# Mutating a minibinder against bacterial dTTP/UTP pyrophosphatase

Target, bacterial dTTP/UTP pyrophosphatase: MKLILASSSPRRAEILRDAGYHFTVLSSAVDETPFPDESPQDLVLRLAQAKAELAAARAVGPAILIAADTEVVLDGHIFGKPRSSDDARRMLEKLSGRSHSVLTGVCLIRLPDAERVSFVETTLVQFAALTDEEIARYLATGEPRDKAGAYAIQGYAARYIPRIEGCYFNVVGLPLARLQQALTELGWTEEYSSAVI

Starting binder: MSDEEIMERLKEMLKELREGKKSYEEIKEEARKLMEEIDEEEDGEEQIERVFDILERIFRQDPVGFYLLKDIVRRVYYARKRERRRRRR

The predicted pose of the binder on its target:
């Protein structure tokens, strides 16, 4: 049964590809604006479900759709992409010396029977205490500019992240181990070329 | 507007969405029109709850499209709520 990644995220595609999954990509965009008083947990689950259902309307033949939505959360607040360098500095100052959460909602839909599995995966990320000089140097790299929470775990800021509790790939954007469990629950089995031993 | 008429409109939107006959934006516009036709004298919270209750009656199992349509309807509701507040002031 073929896999379809219902996401335009290059990071999610890279996670699946590097792990040896075979899949196609189907773009699935919905309005991601949070509703009033919506918790981050409810938000990521809702968006994953909506993205999966939109992609399902476009998919052909038997397949499993995989959709996801990822947010960086501290003190109940979602940290998106910085609006400016000053905004990125403020985000890094708030994250400095604390643990924050990365939440990913995941929804799988098996076609044609429409069976689904959905979940929210949470990873705690510990940030080292950063000096003003360290924050200034990191901002100067440009890496924070287009990243949720003003950082990327797979880059320069890796030196500032001594510990995580949970799935590393969840922090990147797709909780692979739990995704594999959900695929198994839907009866997915890996297909092999007989020429590969 | 009767619950039955609302139900039929929602069923049609879901069918169009599931079959890929209409875009996300086209369904959003249909939802906007439906919400306009529902009596505006109702409490805005009561209006949205009524529509969600009807959605659940149509789809007693979480079928494909239910969450997307619920998302669209809720988004239309908040956009209309902001418009009504602006006009009342």
């Amino acid at each position: 049964m073929k896999l379809i990644l219902a996401s335009s995220s290059p990071r999610r595609a890279e996670i699946l590809r590097d792990a040896g999954y075979h899949f196609t990509v189907l773009s699935s965009a919905v309005d991601e604006t949070p509703f009033p008083d919506e918790s981050p947990q409810d938000l990521v689950l809702r968006l994953a479900q909506a993205k999966a259902e939109l992609a399902a309307a476009r998919a052909v033949g038997p397949a499993i759709l995989i959709a996801a939505d990822t947010e960086v959360v501290l003190d109940g607040h979602i940290f998106g992409k910085p609006r400016s360098s000053d905004d990125a500095r403020r985000m890094l100052e708030k994250l400095s010396g604390r643990s924050h959460s990365v939440l990913t909602g995941v929804c799988l839909i098996r076609l044609p029977d429409a069976e689904r599995v959905s979940f929210v995966e949470t990873t705690l990320v510990q940030f080292a205490a950063l000096t003003d000089e360290e924050i200034a140097r990191y901002l100067a790299t440009g890496e924070p500019r287009d990243k949720a929470g003003a950082y990327a775990i797979q880059g320069y800021a890796a030196r500032y992240i001594p510990r995580i509790e949970g799935c590393y790939f969840n922090v990147v954007g797709l909780p692979l181990a739990r995704l594999q469990q959900a695929l198994t629950e839907l009866g997915w089995t890996e297909e092999y070329s007989s020429a590969v031993i | 507007m009767s619950d039955e008429e609302i139900m039929e409109r929602l069923k049609e939107m879901l069918k169009e969405l599931r079959e890929g006959k209409k875009s996300y934006e086209e369904i959003k516009e249909e939802a906007r029109k439906l919400m306009e036709e529902i009596d505006e004298e109702e409490d805005g919270e009561e209006q949205i709850e009524r529509v969600f209750d009807i959605l659940e009656r149509i789809f007693r199992q979480d079928p494909v499209g239910f969450y997307l349509l619920k998302d669209i309807v809720r988004r239309v509701y908040y956009a209309r709520k902001r418009e009504r507040r602006r006009r009342r002031r």

Every verdict on binding comes from a computed assessment of a predicted structure, and nothing is measured.

## Mutant 1

Q: What does p.Tyr24Phe do in the binder's second helix?

A: Computed binding goes down, so the starting binder remains the parent sequence. Tyr24 only grazes target Val30 and Asp31, yet with phenylalanine the binder cannot be placed reliably. The hydroxyl may matter more than those faint contacts suggest.

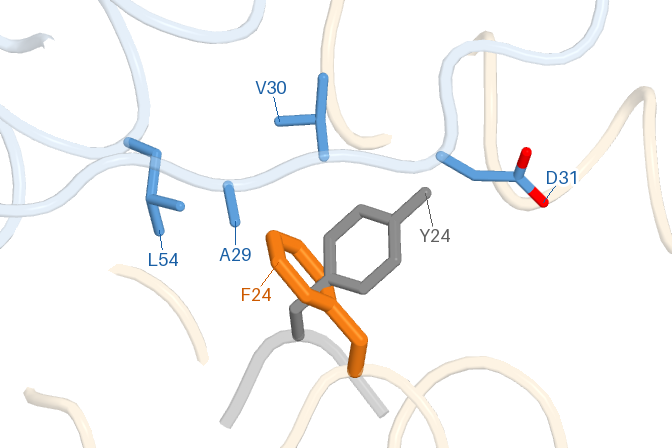
Position 24 in p.Tyr24Phe, with the old side chain gray, the new one orange, and target Ala29, Val30, Asp31 and Leu54 blue. Throughout, dashed lines are the polar contacts of just the one model drawn; the text goes by what most predictions agree on, which may be fewer bonds.

## Mutant 2

Q: How does p.Leu68Ser, in helix 4, fare?

A: It scores far below the parent sequence and is dropped. Leu68 rests against target Ala50, Glu53 and Leu54, and its backbone hydrogen-bonds to Glu53. The mutant has no dependable binding position, plausibly because small, polar serine cannot cover this largely nonpolar patch.

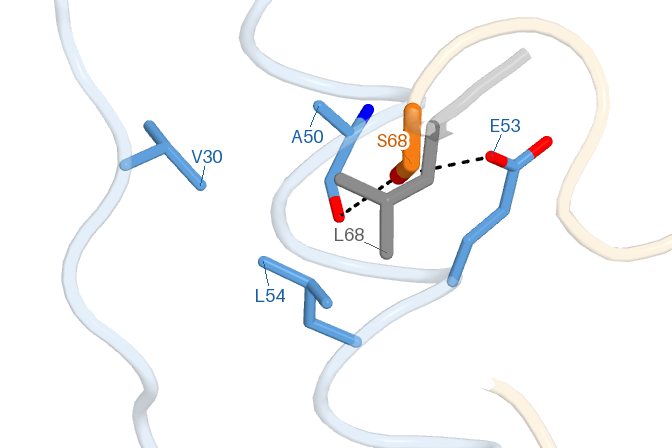
The p.Leu68Ser site with target Ala50, Glu53 and Leu54.

## Mutant 3

Q: What follows from p.Glu19Asp in helix 1?

A: Predicted binding holds level, and the mutation is not kept. Glu19 just brushes target Ala57, while the shorter aspartate keeps the charge and makes no lasting contact.

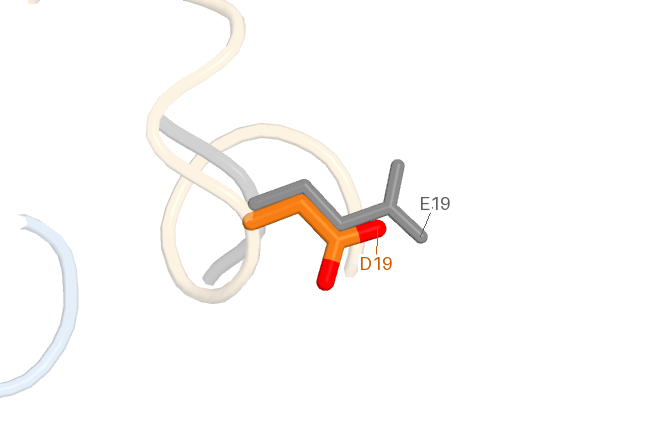
The p.Glu19Asp site, with no target residue near enough to draw.

## Mutant 4

Q: How does helix 4 respond to p.Asp71Gln/p.Tyr78Phe?

A: The pair brings a large predicted loss and is discarded. In the parent sequence, Asp71 forms a salt bridge with target Arg46, and Tyr78 lies against target Phe35 and Pro36. The mutant's placement is uncertain. Losing the charge is a plausible cause, but the two mutations are not tested separately.

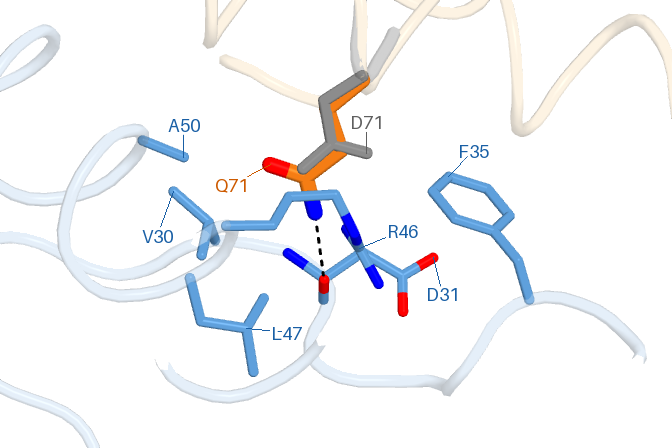
The p.Asp71Gln site with target Phe35, Arg46 and Ala50.

## Mutant 5

Q: What happens with p.Tyr67Arg/p.Asp71Glu, also in helix 4?

A: The modelled interface improves greatly, and this becomes the parent sequence. Tyr67 lies against target Gln49, Glu53 and Arg116. Arg67 keeps the latter two contacts, despite Arg116's like charge, and adds a salt bridge to Glu53 and a hydrogen bond to the target's Ala114 backbone. Glu71 retains the bridge to target Arg46 and, being longer, also reaches Ala50.

Elsewhere, binder Leu17, Arg18 and Lys22 gain contacts with target Leu54, Ala57 and Arg58, respectively, while binder Pro63, Val64 and Gly65 lose theirs with target Arg116, Ala114 and Glu53. Better charge pairing may reseat the binder, though neither mutation can be credited alone.

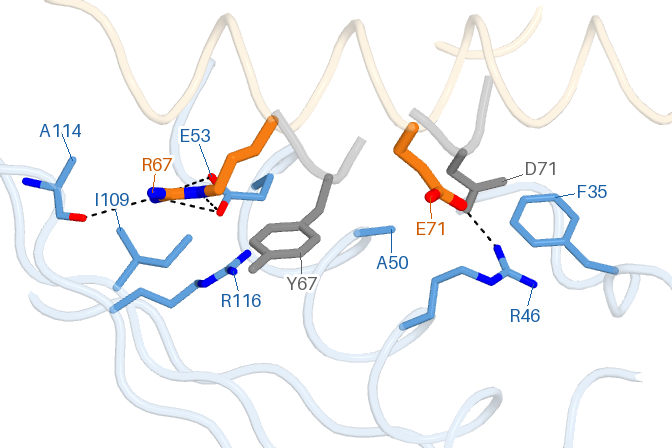
The p.Tyr67Arg/p.Asp71Glu sites with target Arg46, Ala50, Glu53, Ala114 and Arg116.

## Mutant 6

Q: What does p.Pro63Lys do near the start of helix 4?

A: Computed binding goes up, and Lys63 is carried forward. Both proline and lysine touch target Ala114, so the contacts do not explain the gain. Attraction to nearby target Asp113 is conceivable, although no salt bridge appears.

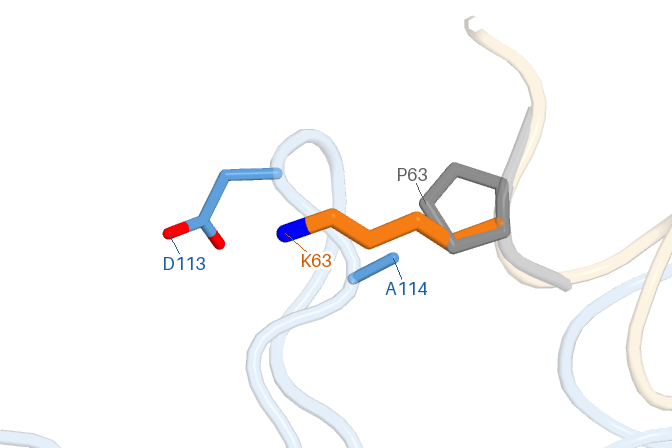
The p.Pro63Lys site with target Asp113 and Ala114.

## Mutant 7

Q: How does p.Leu68Ile compare with the parent sequence?

A: It scores about the same, so leucine stays. Both isomers sit against target Glu53 and Leu54, suggesting that this patch accepts either branching pattern in a nonpolar side chain.

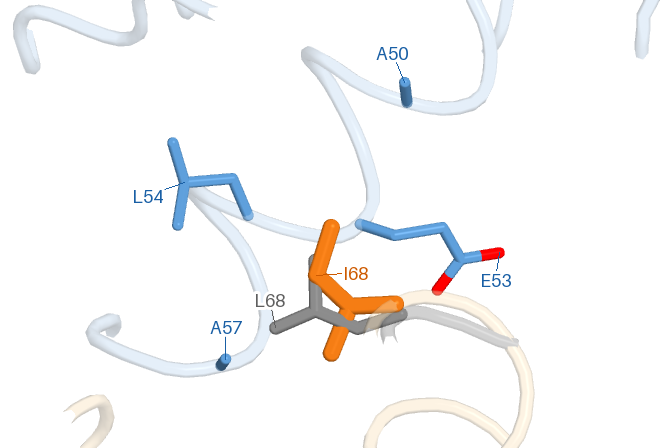
The p.Leu68Ile site with target Glu53 and Leu54.

## Mutant 8

Q: What comes of p.Glu71Arg/p.Arg82His in helix 4?

A: The mutant badly underperforms in silico and is set aside. Arg71 gives up the bridge to target Arg46, instead pairing with Glu53 and hydrogen-bonding to Gln49, close to the positive Arg116. Binder Arg82 skims target Thr33, whereas His82 rests on target Pro36.

Binder Arg67 loses its own bridge to Glu53, and binder Tyr24 and Arg74 lose a hydrogen bond to target Asp31 and packing with Phe35, respectively. Charge reversal at 71 probably disrupts the pairing, though His82 may contribute.

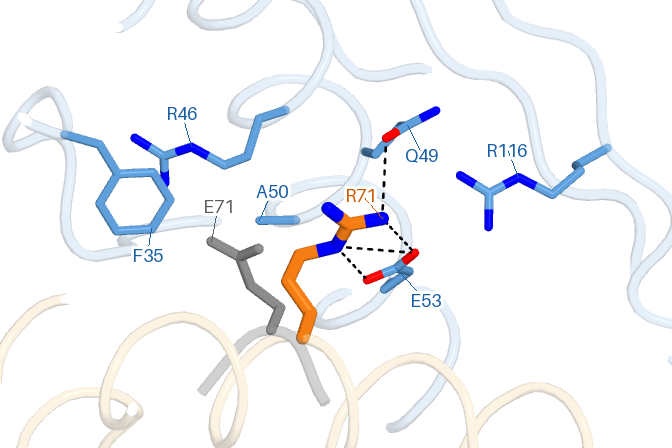
The p.Glu71Arg site with target Arg46, Gln49, Glu53 and Arg116.

## Mutant 9

Q: What is the effect of p.Arg75Val in helix 4?

A: It yields a predicted gain and joins the parent sequence. Arg75 bridges to target Asp31, hydrogen-bonds to the Thr33 backbone and touches Phe35, but sits near the target's positive Arg46. Valine keeps only the packing against Asp31 and Phe35. Relief of repulsion may outweigh the lost polar contacts.

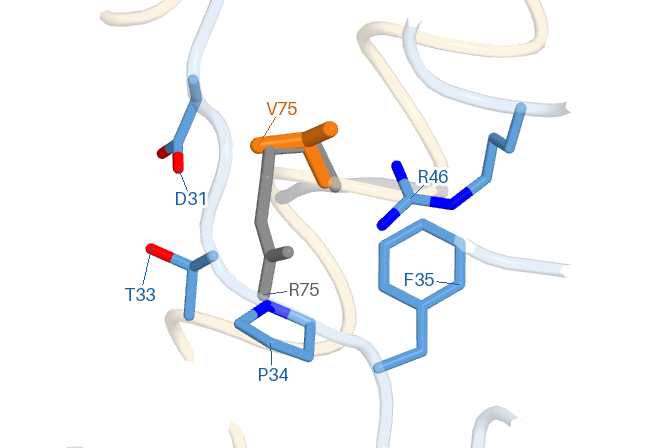
The p.Arg75Val site with target Asp31, Thr33, Phe35 and Arg46.

## Mutant 10

Q: Where does p.Glu56Lys/p.Leu68Val leave the design?

A: Computed binding is essentially unchanged, and neither mutation is kept. Binder position 56, in helix 3, has no stable target contact with either charge. Val68 covers target Glu53 and Leu54 as leucine does, and binder Leu17 gains a backbone hydrogen bond to target Arg58 without evident benefit.

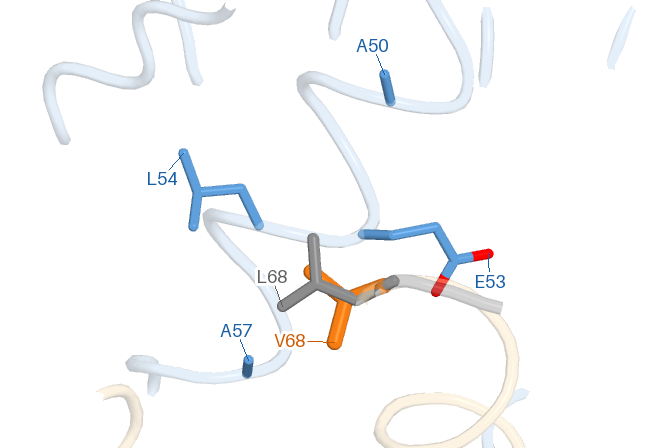
The p.Leu68Val site with target Glu53 and Leu54.

## Mutant 11

Q: How does p.Leu68Val/p.Glu71Tyr fare?

A: The modelled interface deteriorates sharply, so the parent sequence stands. Val68 preserves leucine's contacts. Tyr71 still touches target Arg46 and Ala50 but exchanges the salt bridge for a hydrogen bond to the target's Asp31 backbone, while binder Tyr24 loses its hold on Asp31. Since mutant 10 tolerates Val68, the bulky, uncharged tyrosine is the likelier cause.

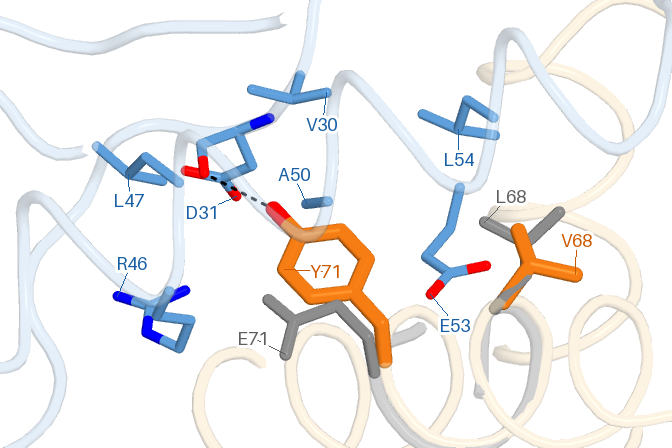
The p.Leu68Val/p.Glu71Tyr sites with target Asp31, Arg46, Ala50, Glu53 and Leu54.

## Mutant 12

Q: What happens with p.Phe52Leu/p.Arg89Gln?

A: The result is a tie in silico, and the pair is left behind. Neither binder position, 52 in helix 3 or 89 at the chain's end, engages the target consistently before or after.

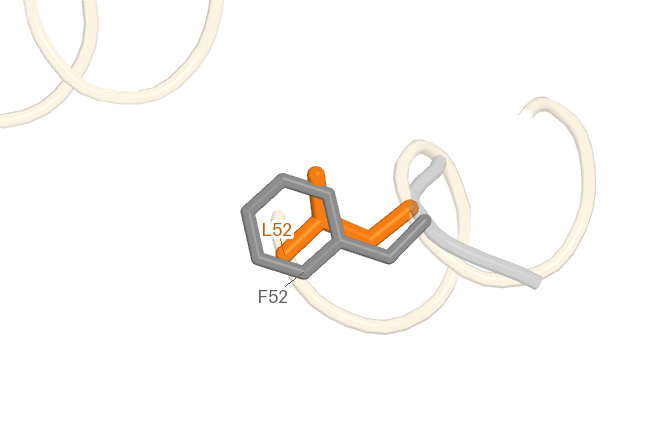
The p.Phe52Leu site, with no target residue within drawing range.

## Mutant 13

Q: What does p.Arg18Glu/p.Lys63Leu do across helices 1 and 4?

A: Computed binding falls steeply, and both mutations are rejected. Arg18 rests on target Ala57, which Glu18 hardly reaches, and Leu63 loses lysine's contact with target Ala114. Binder Arg67 also loses its hydrogen bond to Ala114, and Glu71 its packing on target Ala50. Both mutations remove positive charge and may loosen the fit, but their shares are unknown.

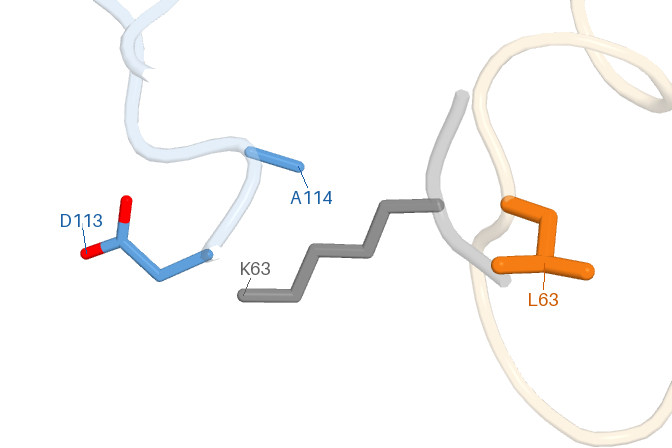
The p.Lys63Leu site with target Asp113 and Ala114.

## Mutant 14

Q: How does p.Leu68Phe/p.Glu71Ile compare?

A: It scores far below the parent sequence and goes no further. No reliable arrangement of the complex emerges. Isoleucine cannot replace the salt bridge to target Arg46, and phenylalanine may crowd leucine's place against target Glu53 and Leu54. Either or both could be responsible.

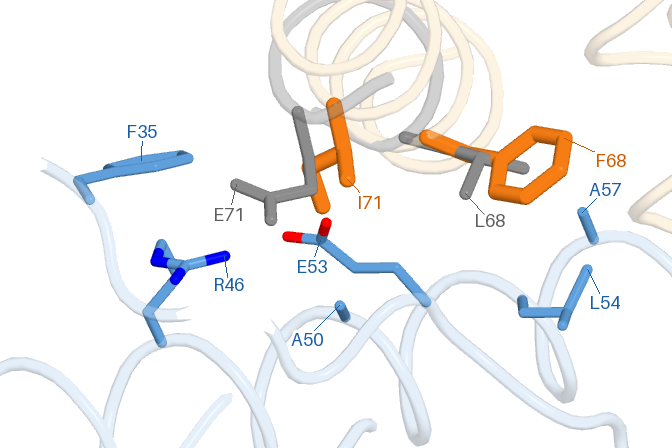
The p.Leu68Phe/p.Glu71Ile sites with target Arg46, Ala50, Glu53 and Leu54.

## Mutant 15

Q: What follows from p.Ile38Val in helix 2?

A: Predicted binding hardly moves, and isoleucine stays. Neither side chain has a persistent target contact, so trimming one carbon here seems to matter little.

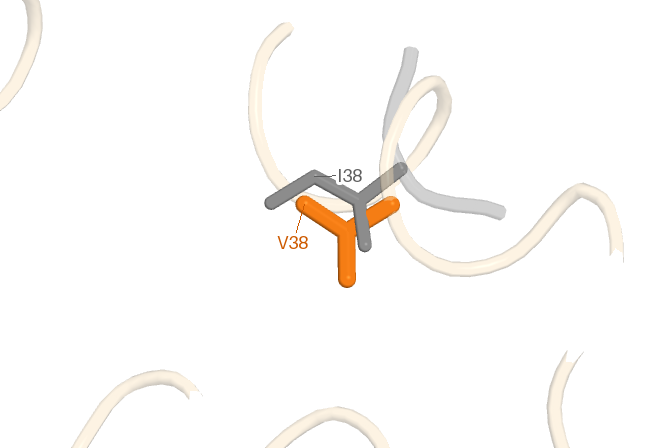
The p.Ile38Val site, with no target residue close enough to show.

## Mutant 16

Q: What comes of p.Arg60Ser/p.Leu68Val?

A: The mutant roughly matches the parent sequence in silico and is not adopted. Binder loop position 60 has no regular target partner either way, and Val68 maintains the packing on target Glu53 and Leu54. Binder Leu17 and Lys22 gain backbone hydrogen bonds to target Arg58, to no clear advantage.

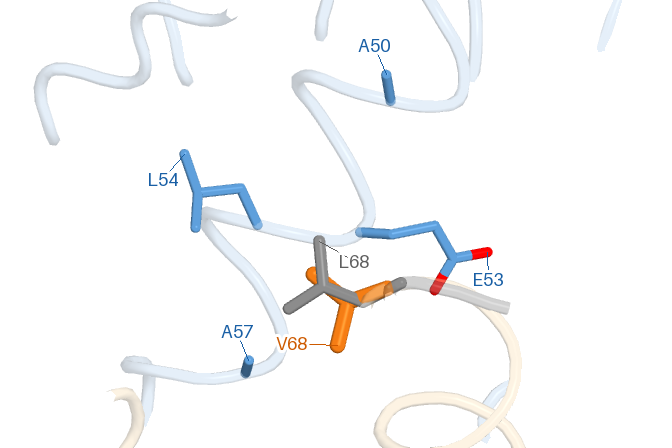
The p.Leu68Val site with target Ala50, Glu53 and Leu54.

## Mutant 17

Q: What does p.Leu68Val do alone?

A: It scores level with the parent sequence, so Leu68 remains. Valine meets the same target residues, Glu53 and Leu54. This strengthens the inference that Tyr71 drives the predicted loss in mutant 11.

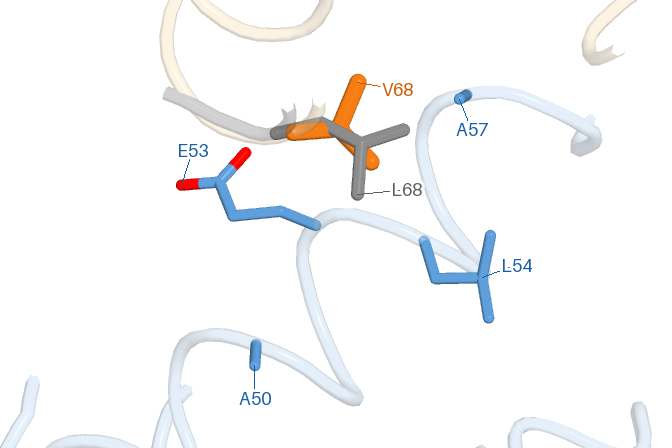
The p.Leu68Val site with target Glu53, Leu54 and Ala57.

## The final design

The best design is mutant 9, which carries p.Pro63Lys/p.Tyr67Arg/p.Asp71Glu/p.Arg75Val. It scores far above the starting binder, and its interface is predicted with confidence.

Final binder: MSDEEIMERLKEMLKELREGKKSYEEIKEEARKLMEEIDEEEDGEEQIERVFDILERIFRQDKVGFRLLKEIVRVVYYARKRERRRRRR

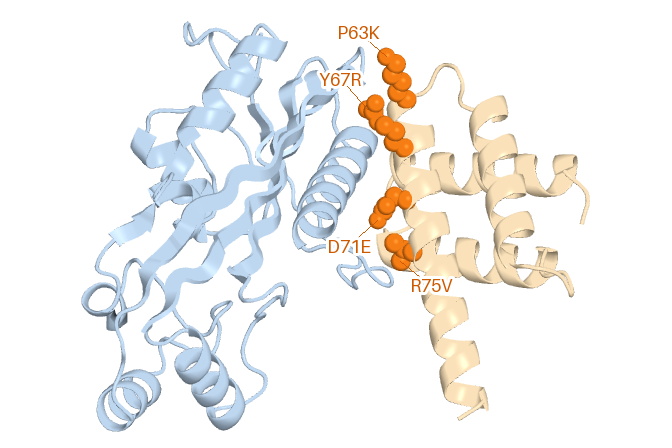
The whole final complex, with the target pale blue, the binder pale orange and side chains that differ from the start as orange spheres.

## What this target wants from a binder

The predictions favor an interface carried by binder helix 4, with glutamate at 71 facing target Arg46 and arginine at 67 facing target Glu53, a combination introduced together. Between them, position 68 suits an aliphatic side chain against target Glu53 and Leu54, with leucine, isoleucine and valine about equal. Valine is preferred to arginine at binder position 75, beside target Asp31 and Phe35, and lysine to proline at 63, beside target Ala114.

Around this core, binder Arg74 and Tyr78 cover target Phe35, while binder Leu17, Arg18 and Val64 meet the target helix bearing Leu54 and Ala57. Binder Tyr24 and Lys28 hold target Asp31 through a hydrogen bond to its backbone and a salt bridge, respectively.

The predictions argue against serine at 68 and phenylalanine at 24. Every mutant lacking an acid at 71 shows a large predicted loss, although each carries a second mutation, and p.Arg18Glu/p.Lys63Leu is likewise disfavored as a pair. The mutations tried away from the interface offer no computed advantage.